Client: The target is an HTH cro/C1-type domain-containing protein from Pseudomonadota.

Target sequence: MNFILLDDTDVSQAYATYLRELRQRAKLSRAALAERSCVPAATIKKFELTGQISFRQLLLLWQTLDSLDRLYQLTQSNNARITTPSSIDEVLKDEF

Starting antibody Fv, numbered sequentially along each chain: VH: QITLKESGPTLVKPTQTLTLTCTFSGFSLSTSDTAVSWIRQPPGKALEWLASIYGFDYKYYNPSLKSRLTVTKDTSKNQVVLTMTNMDPVDTATYYCARMNEDDFGYWGQGTLVTVSS VL: DIQMTQSPSSLSTSVGDRVTITCRASQDLGKDVAWYQQKPGKAPKLLIYDATNLYSGVASRFSGSGSGTDFTFTISSLQPEDVATYFCQQDDLTPYTFGQGTKLEIK

Here is the predicted structure of the unmutated complex.
Amino acid sequence: MNFILLDDTDVSQAYATYLRELRQRAKLSRAALAERSCVPAATIKKFELTGQISFRQLLLLWQTLDSLDRLYQLTQSNNARITTPSSIDEVLKDEF
Amino acid sequence: QITLKESGPTLVKPTQTLTLTCTFSGFSLSTSDTAVSWIRQPPGKALEWLASIYGFDYKYYNPSLKSRLTVTKDTSKNQVVLTMTNMDPVDTATYYCARMNEDDFGYWGQGTLVTVSS
Amino acid sequence: DIQMTQSPSSLSTSVGDRVTITCRASQDLGKDVAWYQQKPGKAPKLLIYDATNLYSGVASRFSGSGSGTDFTFTISSLQPEDVATYFCQQDDLTPYTFGQGTKLEIK
Repeated sequence: MNFILLDDTDVSQAYATYLRELRQRAKLSRAALAERSCVPAATIKKFELTGQISFRQLLLLWQTLDSLDRLYQLTQSNNARITTPSSIDEVLKDEF
Repeated sequence: QITLKESGPTLVKPTQTLTLTCTFSGFSLSTSDTAVSWIRQPPGKALEWLASIYGFDYKYYNPSLKSRLTVTKDTSKNQVVLTMTNMDPVDTATYYCARMNEDDFGYWGQGTLVTVSS
Repeated sequence: DIQMTQSPSSLSTSVGDRVTITCRASQDLGKDVAWYQQKPGKAPKLLIYDATNLYSGVASRFSGSGSGTDFTFTISSLQPEDVATYFCQQDDLTPYTFGQGTKLEIK
């Protein structure tokens, strides 16, 4: 049985929802987050509603609400010793 | 054409659990960044937001009521369900479900009056 | 919680008059305020979003202005069908909160 694959829209909306939750937990208005992150408040709202944002602005929001370490570690093979399935074929043959 | 409709009991006794269903059409919570929200209005009083549920199962609750509220969805039926425990006469209100996002706040159900009394 | 304080609580005026209703937030919301119309026994109807934007299908006599903590809703020329309660809402931080409303009547 194959798992449903995520596409770019799925991931973008998931990131928007995640950062919205962090903003809500921090009790930050979009205006306050904009001041701290240097991302315009209108851009933050569009991102939360649509998942659409530039990669650089995503990183600016991320470092304001969370740590960039997790994103950076995704690019560091062997140092994190994290194995992530890259395809359905890999998942189906994986030793989980 | 987007529509929402609330259904459930109109009379509930104190301490009982209220279960309301919002049935909607014209959009989906399985493939959308849209949320469905529950809002209530006691007779003659201001609107009070209760809970929201998003397409990725993120749920937000009014903190003053969080211990009493549960919101769930059934995407195959286009339904959102609100459960509110330990009902009290002060919870008498019209309960609305609505599509709550910036450009689509114009989509509300007709509302259902729930009376809590002996 | 963000408090939305609305003024006046009621207003009685004549057809053709300009109507102004204000809403003050307990903290800076940028433009994250919406305005609604509610007639007795009916669900609210969205009129204005993002403080200044007219929602689709809403008559052009309705408008909104302001940012930060002070917001204004205006009916440029009151019509008989505009008798309703009007209220503001912030959609920025949970719990989402509403003003107590302004009951608008025609004398």

Consultant: All structures and outcomes here are computed predictions rather than measurements, and real binding may differ.

Client: The first round pairs VL Asp28Gln with VL Asp32Glu. VL Asp28 grazes the target's Ser29 and Ala31, while VL Asp32 lies against its Arg30 and Lys45, forming salt bridges. What happens?

Consultant: The variant ranks about level, so the starting design remains the template, the one we build on. VL Gln28 makes a backbone hydrogen bond to target Ser29, and VL Glu32 keeps the bridges. Elsewhere, VH Asp103 gains bridges to target Arg20 and Arg30, while VL Asp91 loses its bridge to target Lys45. Gains and losses may cancel.

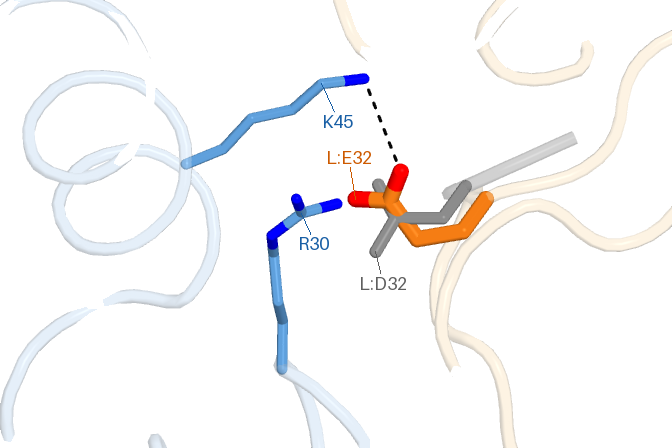
VL Asp32Glu beside target Arg30 and Lys45, with the old side chain gray, the new one orange and target residues blue. Throughout, dashed lines are the polar contacts of just the one model drawn; some don't hold up in repeat predictions, and the text doesn't count them.

Client: What about VL Asp92Ser? This CDR-L3 aspartate forms a salt bridge with target Arg23 and rests against Ser29 and Arg30.

Consultant: It ranks higher and becomes the template. Serine gives up the bridge but keeps the backbone-mediated hydrogen bonds with target Arg23, Gln24 and Arg30, and VL Asp91 gains a backbone hydrogen bond to that same Arg30. A smaller, neutral residue may let the loop settle better.

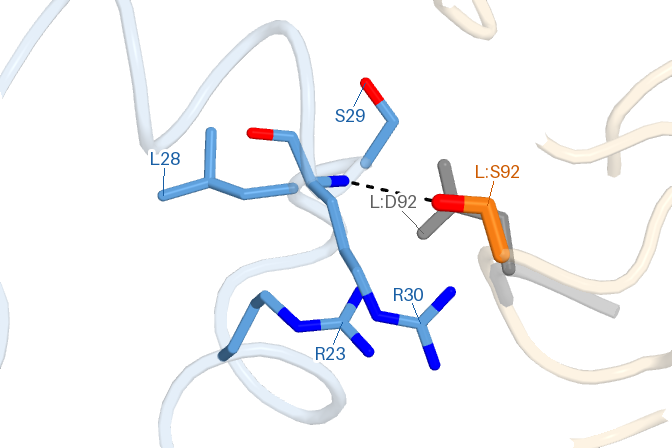
VL Asp92Ser with target Arg23, Leu28, Ser29 and Arg30.

Client: Take VH Tyr58Gln with VL Asp32Gly. The tyrosine leans on target Thr17, and the aspartate pairs with target Arg30 and Lys45.

Consultant: The modelled interaction gets weaker. VH Gln58 still touches target Thr17 and adds a hydrogen bond to Glu21, but VL Gly32 makes no lasting contact. The missing salt bridges are a plausible cause, though the two changes cannot be separated.

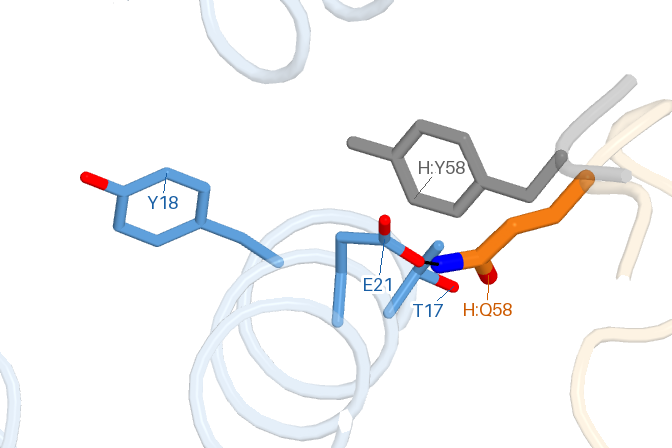
VH Tyr58Gln with target Thr17, Tyr18 and Glu21.

Client: And VH Ser32Thr, in CDR-H1, where the serine only brushes target Gln13?

Consultant: By the score it is about equal, and the template stays. Threonine finds no stable contact, so its extra methyl group seems to matter little here.

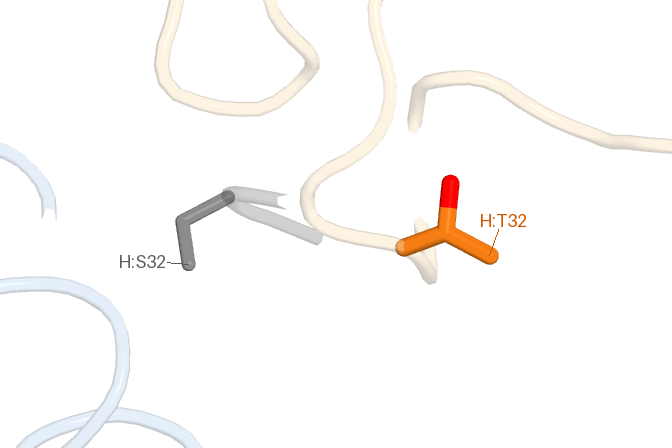
VH Ser32Thr, with the old binder laid onto the new pose and no target residue near enough to draw.

Client: Next come VH Tyr58His and VL Tyr96Gln. The first tyrosine sits on target Thr17, and the second just reaches target Gln24.

Consultant: This pair is expected to be a weaker binder. Histidine keeps the contact with target Thr17, while glutamine holds nothing steadily. VH Asp33 also loses its packing against target Leu49, VH Tyr54 its packing against target Arg20, and VL Asp32 its bridge to target Lys45. One or both tyrosines may help position the surrounding loops.

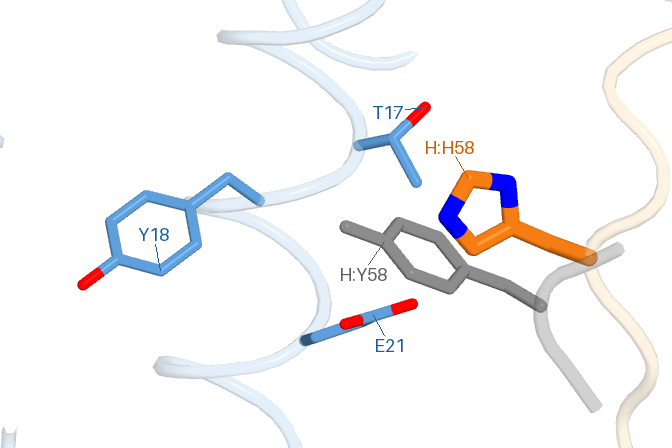
VH Tyr58His near target Thr17, Tyr18 and Glu21.

Client: How do VL Leu29Tyr and VL Gly30Leu fare? Both CDR-L1 residues make only glancing contact with target Ala31.

Consultant: They rank far lower. The variant has no reliable predicted placement, so contacts cannot explain the result. Perhaps the added bulk distorts the loop that presents VL Asp32.

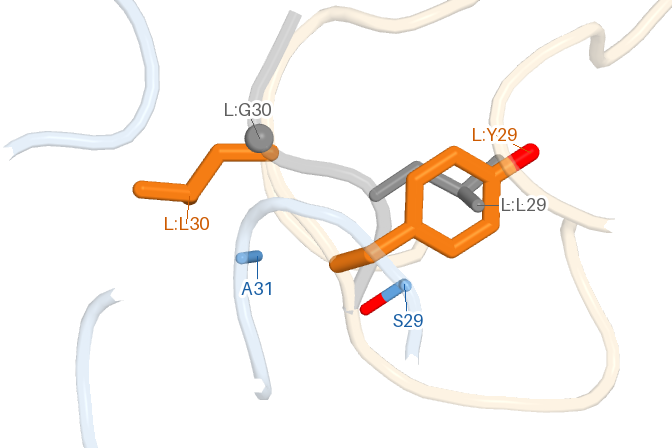
VL Leu29Tyr and Gly30Leu near target Ser29 and Ala31, with the variant laid onto the earlier design's pose.

Client: Suppose VH Ser32Gly comes with VL Asp32Asn. The serine skims target Gln13, and the aspartate bridges to target Arg30 and Lys45.

Consultant: That is far inferior by the score, and how it would dock is uncertain. Asparagine has aspartate's shape without its charge, so the result fits a need for an acid at VL 32. Glycine could also loosen CDR-H1, however.

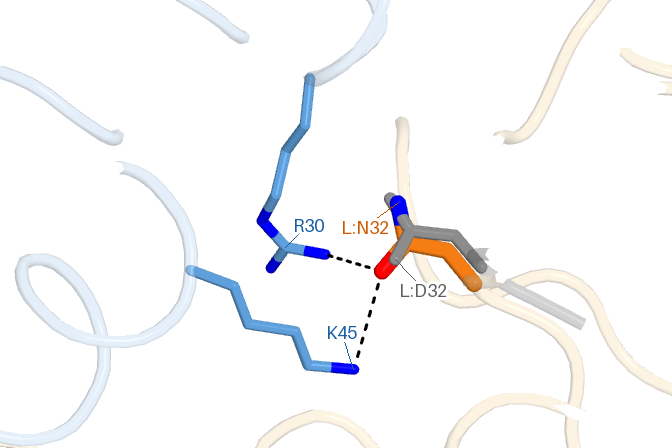
VL Asp32Asn with target Arg30 and Lys45.

Client: The template still carries only VL Asp92Ser, then. What does VH Tyr58Glu do, replacing the CDR-H2 ring that rests on target Thr17?

Consultant: The modelled interaction gets stronger, and this is the new template. Glutamate lies along target Thr17 and Glu21 and forms a salt bridge with Arg20. That bridge probably outweighs repulsion from the target's nearby Glu21 and the loss of the backbone bond from VL Asp91 to target Arg30.

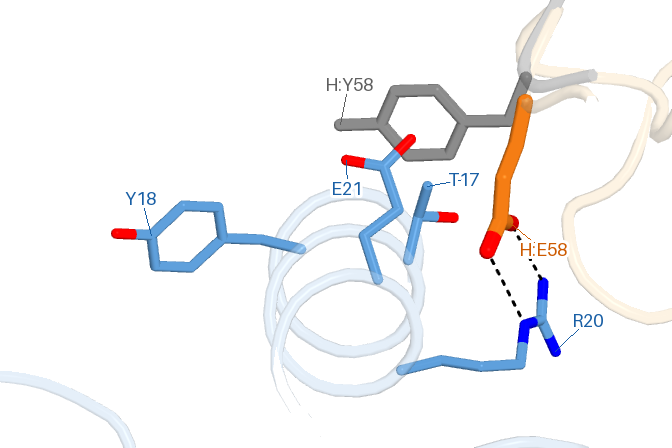
VH Tyr58Glu among target Thr17, Tyr18, Arg20 and Glu21.

Client: In CDR-L2, VL Asp50 has a salt bridge with target Lys45. What comes of VL Asp50Ser?

Consultant: Expected binding is about the same, and the template keeps its aspartate. Serine hydrogen-bonds to the same lysine, which apparently serves about as well.

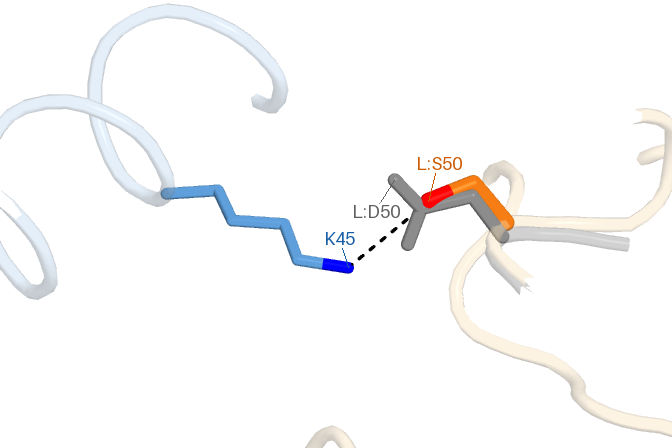
VL Asp50Ser beside target Lys45.

Client: Now VH Glu102Ser, in CDR-H3. In this template the glutamate bridges to target Arg30 and touches Leu49.

Consultant: Serine is superior by the score and is carried forward. It stays against target Leu49 while the bridge disappears, so the contacts do not explain the gain. Possibly a long acid costs more to bury than it returns, since VL acids already serve target Arg30.

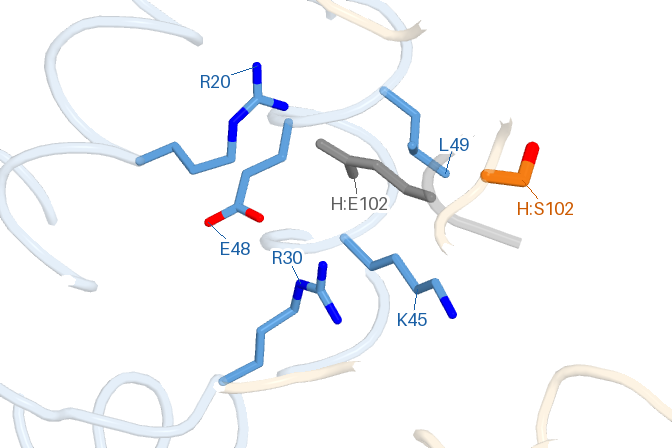
VH Glu102Ser with target Arg20, Arg30, Lys45, Glu48 and Leu49.

Client: What if that serine, resting on target Leu49, is trimmed by VH Ser102Gly?

Consultant: The ranking hardly moves, so serine stays. Glycine only grazes target Lys45 and Leu49, which suggests that shedding the glutamate matters more than anything serine adds.

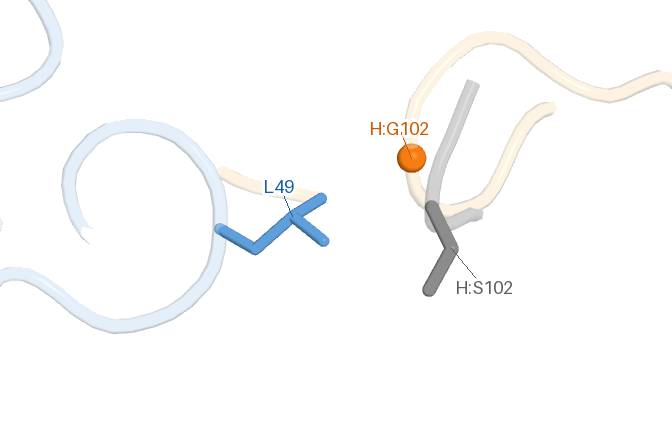
VH Ser102Gly beside target Leu49.

Client: Consider VL Ser92Asp with VL Leu93Met. The serine hydrogen-bonds with target Arg23, Gln24 and Arg30, and the leucine nestles against target Gln24, Lys27 and Leu28.

Consultant: A much weaker binder is expected. Aspartate regains its bridge to target Arg23 and methionine covers the same patch as leucine, but the pose shifts. VH Ser32 and VH Tyr54 lose contacts with target Arg20, and VH Phe56 leaves target Ala14. This agrees with the earlier preference for serine, though methionine may share the blame.

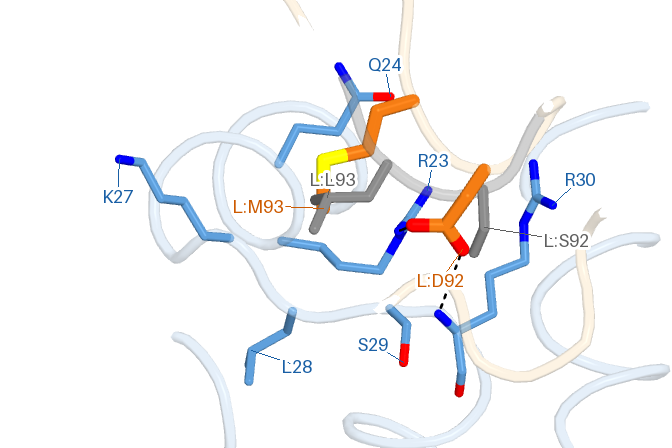
VL Ser92Asp and Leu93Met with target Arg23, Gln24, Lys27, Leu28, Ser29 and Arg30.

Client: And VL Ser92Asp alongside VH Glu58Arg? The serine has those same hydrogen bonds, while the glutamate touches target Thr17 and Glu21 and bridges to Arg20.

Consultant: Together they rank far lower than the template. The aspartate again pairs with target Arg23. The new arginine hydrogen-bonds to target Thr17 but cannot replace the bridge to Arg20. That target residue gains a bond from VL Tyr96, yet loses its contacts with VH Ser32 and VH Tyr54. Each change removes a residue favored in its own round, so both probably contribute.

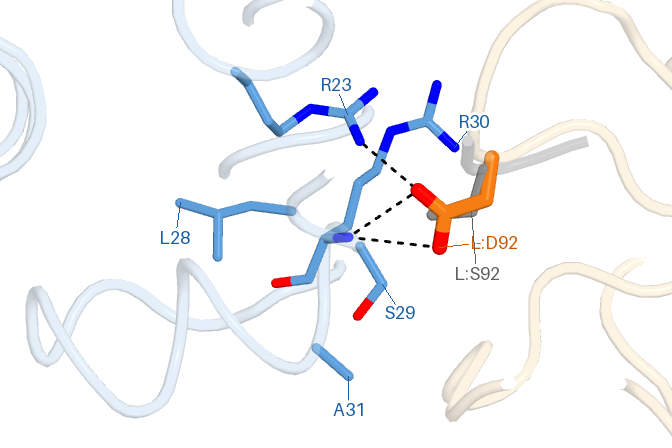
VL Ser92Asp with target Arg23, Leu28, Ser29, Arg30 and Ala31.

Client: What about VH Asp33Ile with VH Asp103Tyr? The first aspartate lies against target Leu49, and the second scarcely reaches it.

Consultant: This variant is expected to be a stronger binder, and both changes enter the template. VH Ile33 keeps the contact with target Leu49. VH Tyr103 hydrogen-bonds to target Arg20 and Glu48 and fits against Arg20, Arg30, Lys45 and Leu49. Some contacts go, including the bridge from VL Asp91 to target Lys45. Nonpolar surfaces likely suit the leucine and the long stems of the basic residues, but neither change is tested alone.

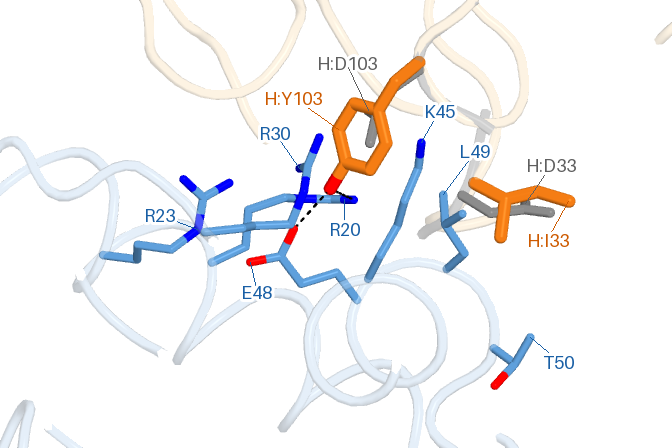
VH Asp33Ile and Asp103Tyr with target Arg20, Arg23, Arg30, Lys45, Glu48, Leu49 and Thr50.

Client: VH Tyr54 rests against target Arg20. How does VH Tyr54Asp compare?

Consultant: It is inferior by the score. Despite its opposite charge, aspartate makes no lasting contact, and target Arg20 also loses its bonds to VH Ser32, VH Glu58 and VH Tyr103. The ring may hold the arginine where those partners can reach it.

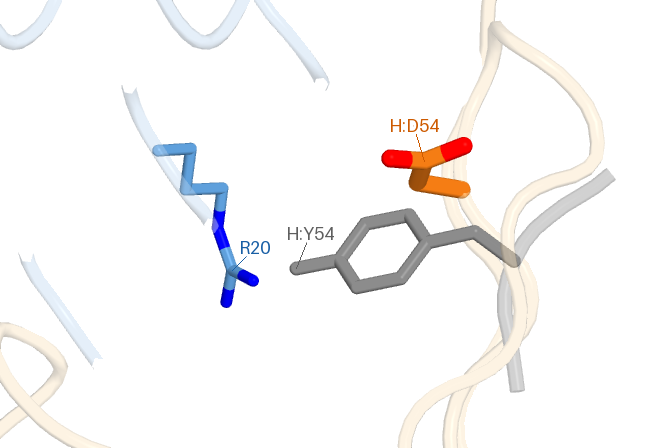
VH Tyr54Asp beside target Arg20.

Client: And VH Tyr60Asn, where the tyrosine lies against target Gln24?

Consultant: The modelled interaction gets weaker. Asparagine trades that packing for a hydrogen bond to target Glu21. VH Ser32 swaps its bond to target Arg20 for bonds to Gln13 and Thr17, while VH Phe56 and VH Tyr103 lose some packing. The new polar contacts seem not to repay the loss of the ring.

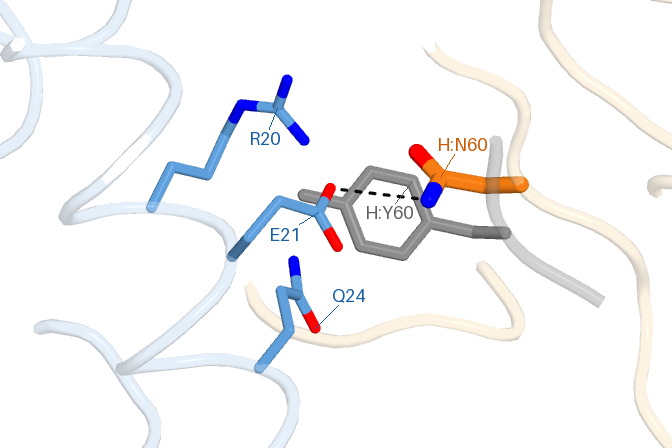
VH Tyr60Asn with target Arg20, Glu21 and Gln24.

Client: What does VL Asp91Arg do? The aspartate holds target Arg30 through a salt bridge and a backbone hydrogen bond.

Consultant: It ranks far lower, and the template stands. Arginine puts a positive charge next to target Arg30 and Lys45, and VH Tyr103 loses its packing against both, along with its hydrogen bond to target Arg20. Charge repulsion is the likely cause.

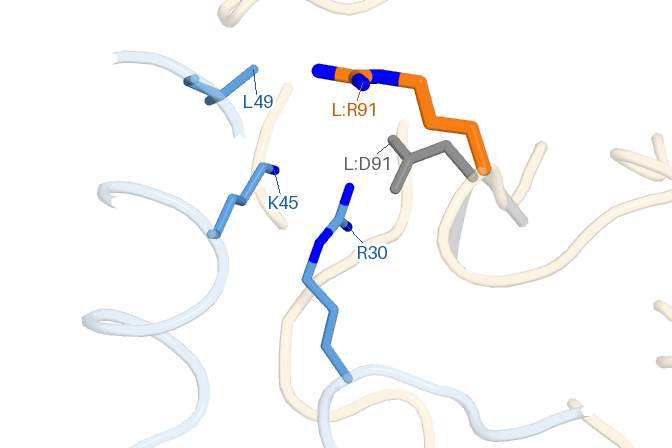
VL Asp91Arg with target Arg30, Lys45 and Leu49.

Client: Which design comes out best overall?

Consultant: The one carrying VL Asp92Ser with VH Asp33Ile, Tyr58Glu, Glu102Ser and Asp103Tyr. It ranks far higher than the start, and its interface is predicted with confidence.

Its sequence: VH: QITLKESGPTLVKPTQTLTLTCTFSGFSLSTSITAVSWIRQPPGKALEWLASIYGFDEKYYNPSLKSRLTVTKDTSKNQVVLTMTNMDPVDTATYYCARMNSYDFGYWGQGTLVTVSS VL: DIQMTQSPSSLSTSVGDRVTITCRASQDLGKDVAWYQQKPGKAPKLLIYDATNLYSGVASRFSGSGSGTDFTFTISSLQPEDVATYFCQQDSLTPYTFGQGTKLEIK

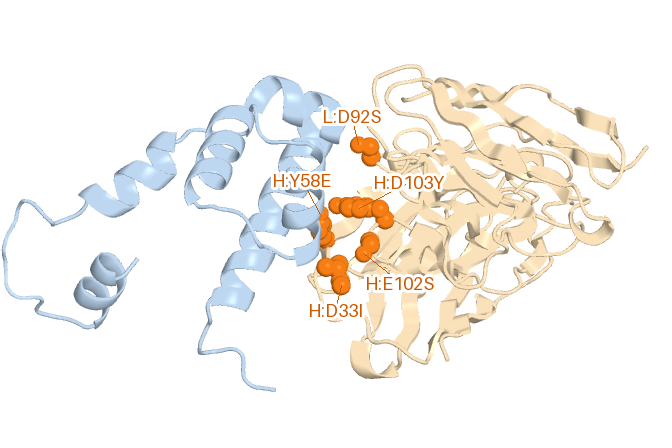
The whole final complex, with the target pale blue, the binder pale orange and side chains that differ from the start as orange spheres.

Client: So what does this target want from a binder?

Consultant: The predictions favor well-placed acids facing its basic residues: VL Asp91 at target Arg30, VH Glu58 at target Arg20, and probably aspartate or glutamate at VL 32, reaching target Arg30 and Lys45. Not every salt bridge helps, though. Serine is preferred at VL 92, serine or glycine suits VH 102, and VL 50 accepts aspartate or serine.

They also favor aromatic and nonpolar packing, with VH Tyr54 on target Arg20, VH Tyr60 on target Gln24, and VH Ile33 and VH Tyr103 as a pair around target Leu49. VL Leu93 and VL Thr94 complete the modelled grip around target Gln24, though neither is varied alone.

The predictions argue against a positive charge at VL 91 and against short polar replacements for the rings at VH 54 and VH 60. Less certainly, because the evidence comes from paired changes, they also disfavor arginine at VH 58, a neutral residue at VL 32, and added bulk at VL 29 and VL 30.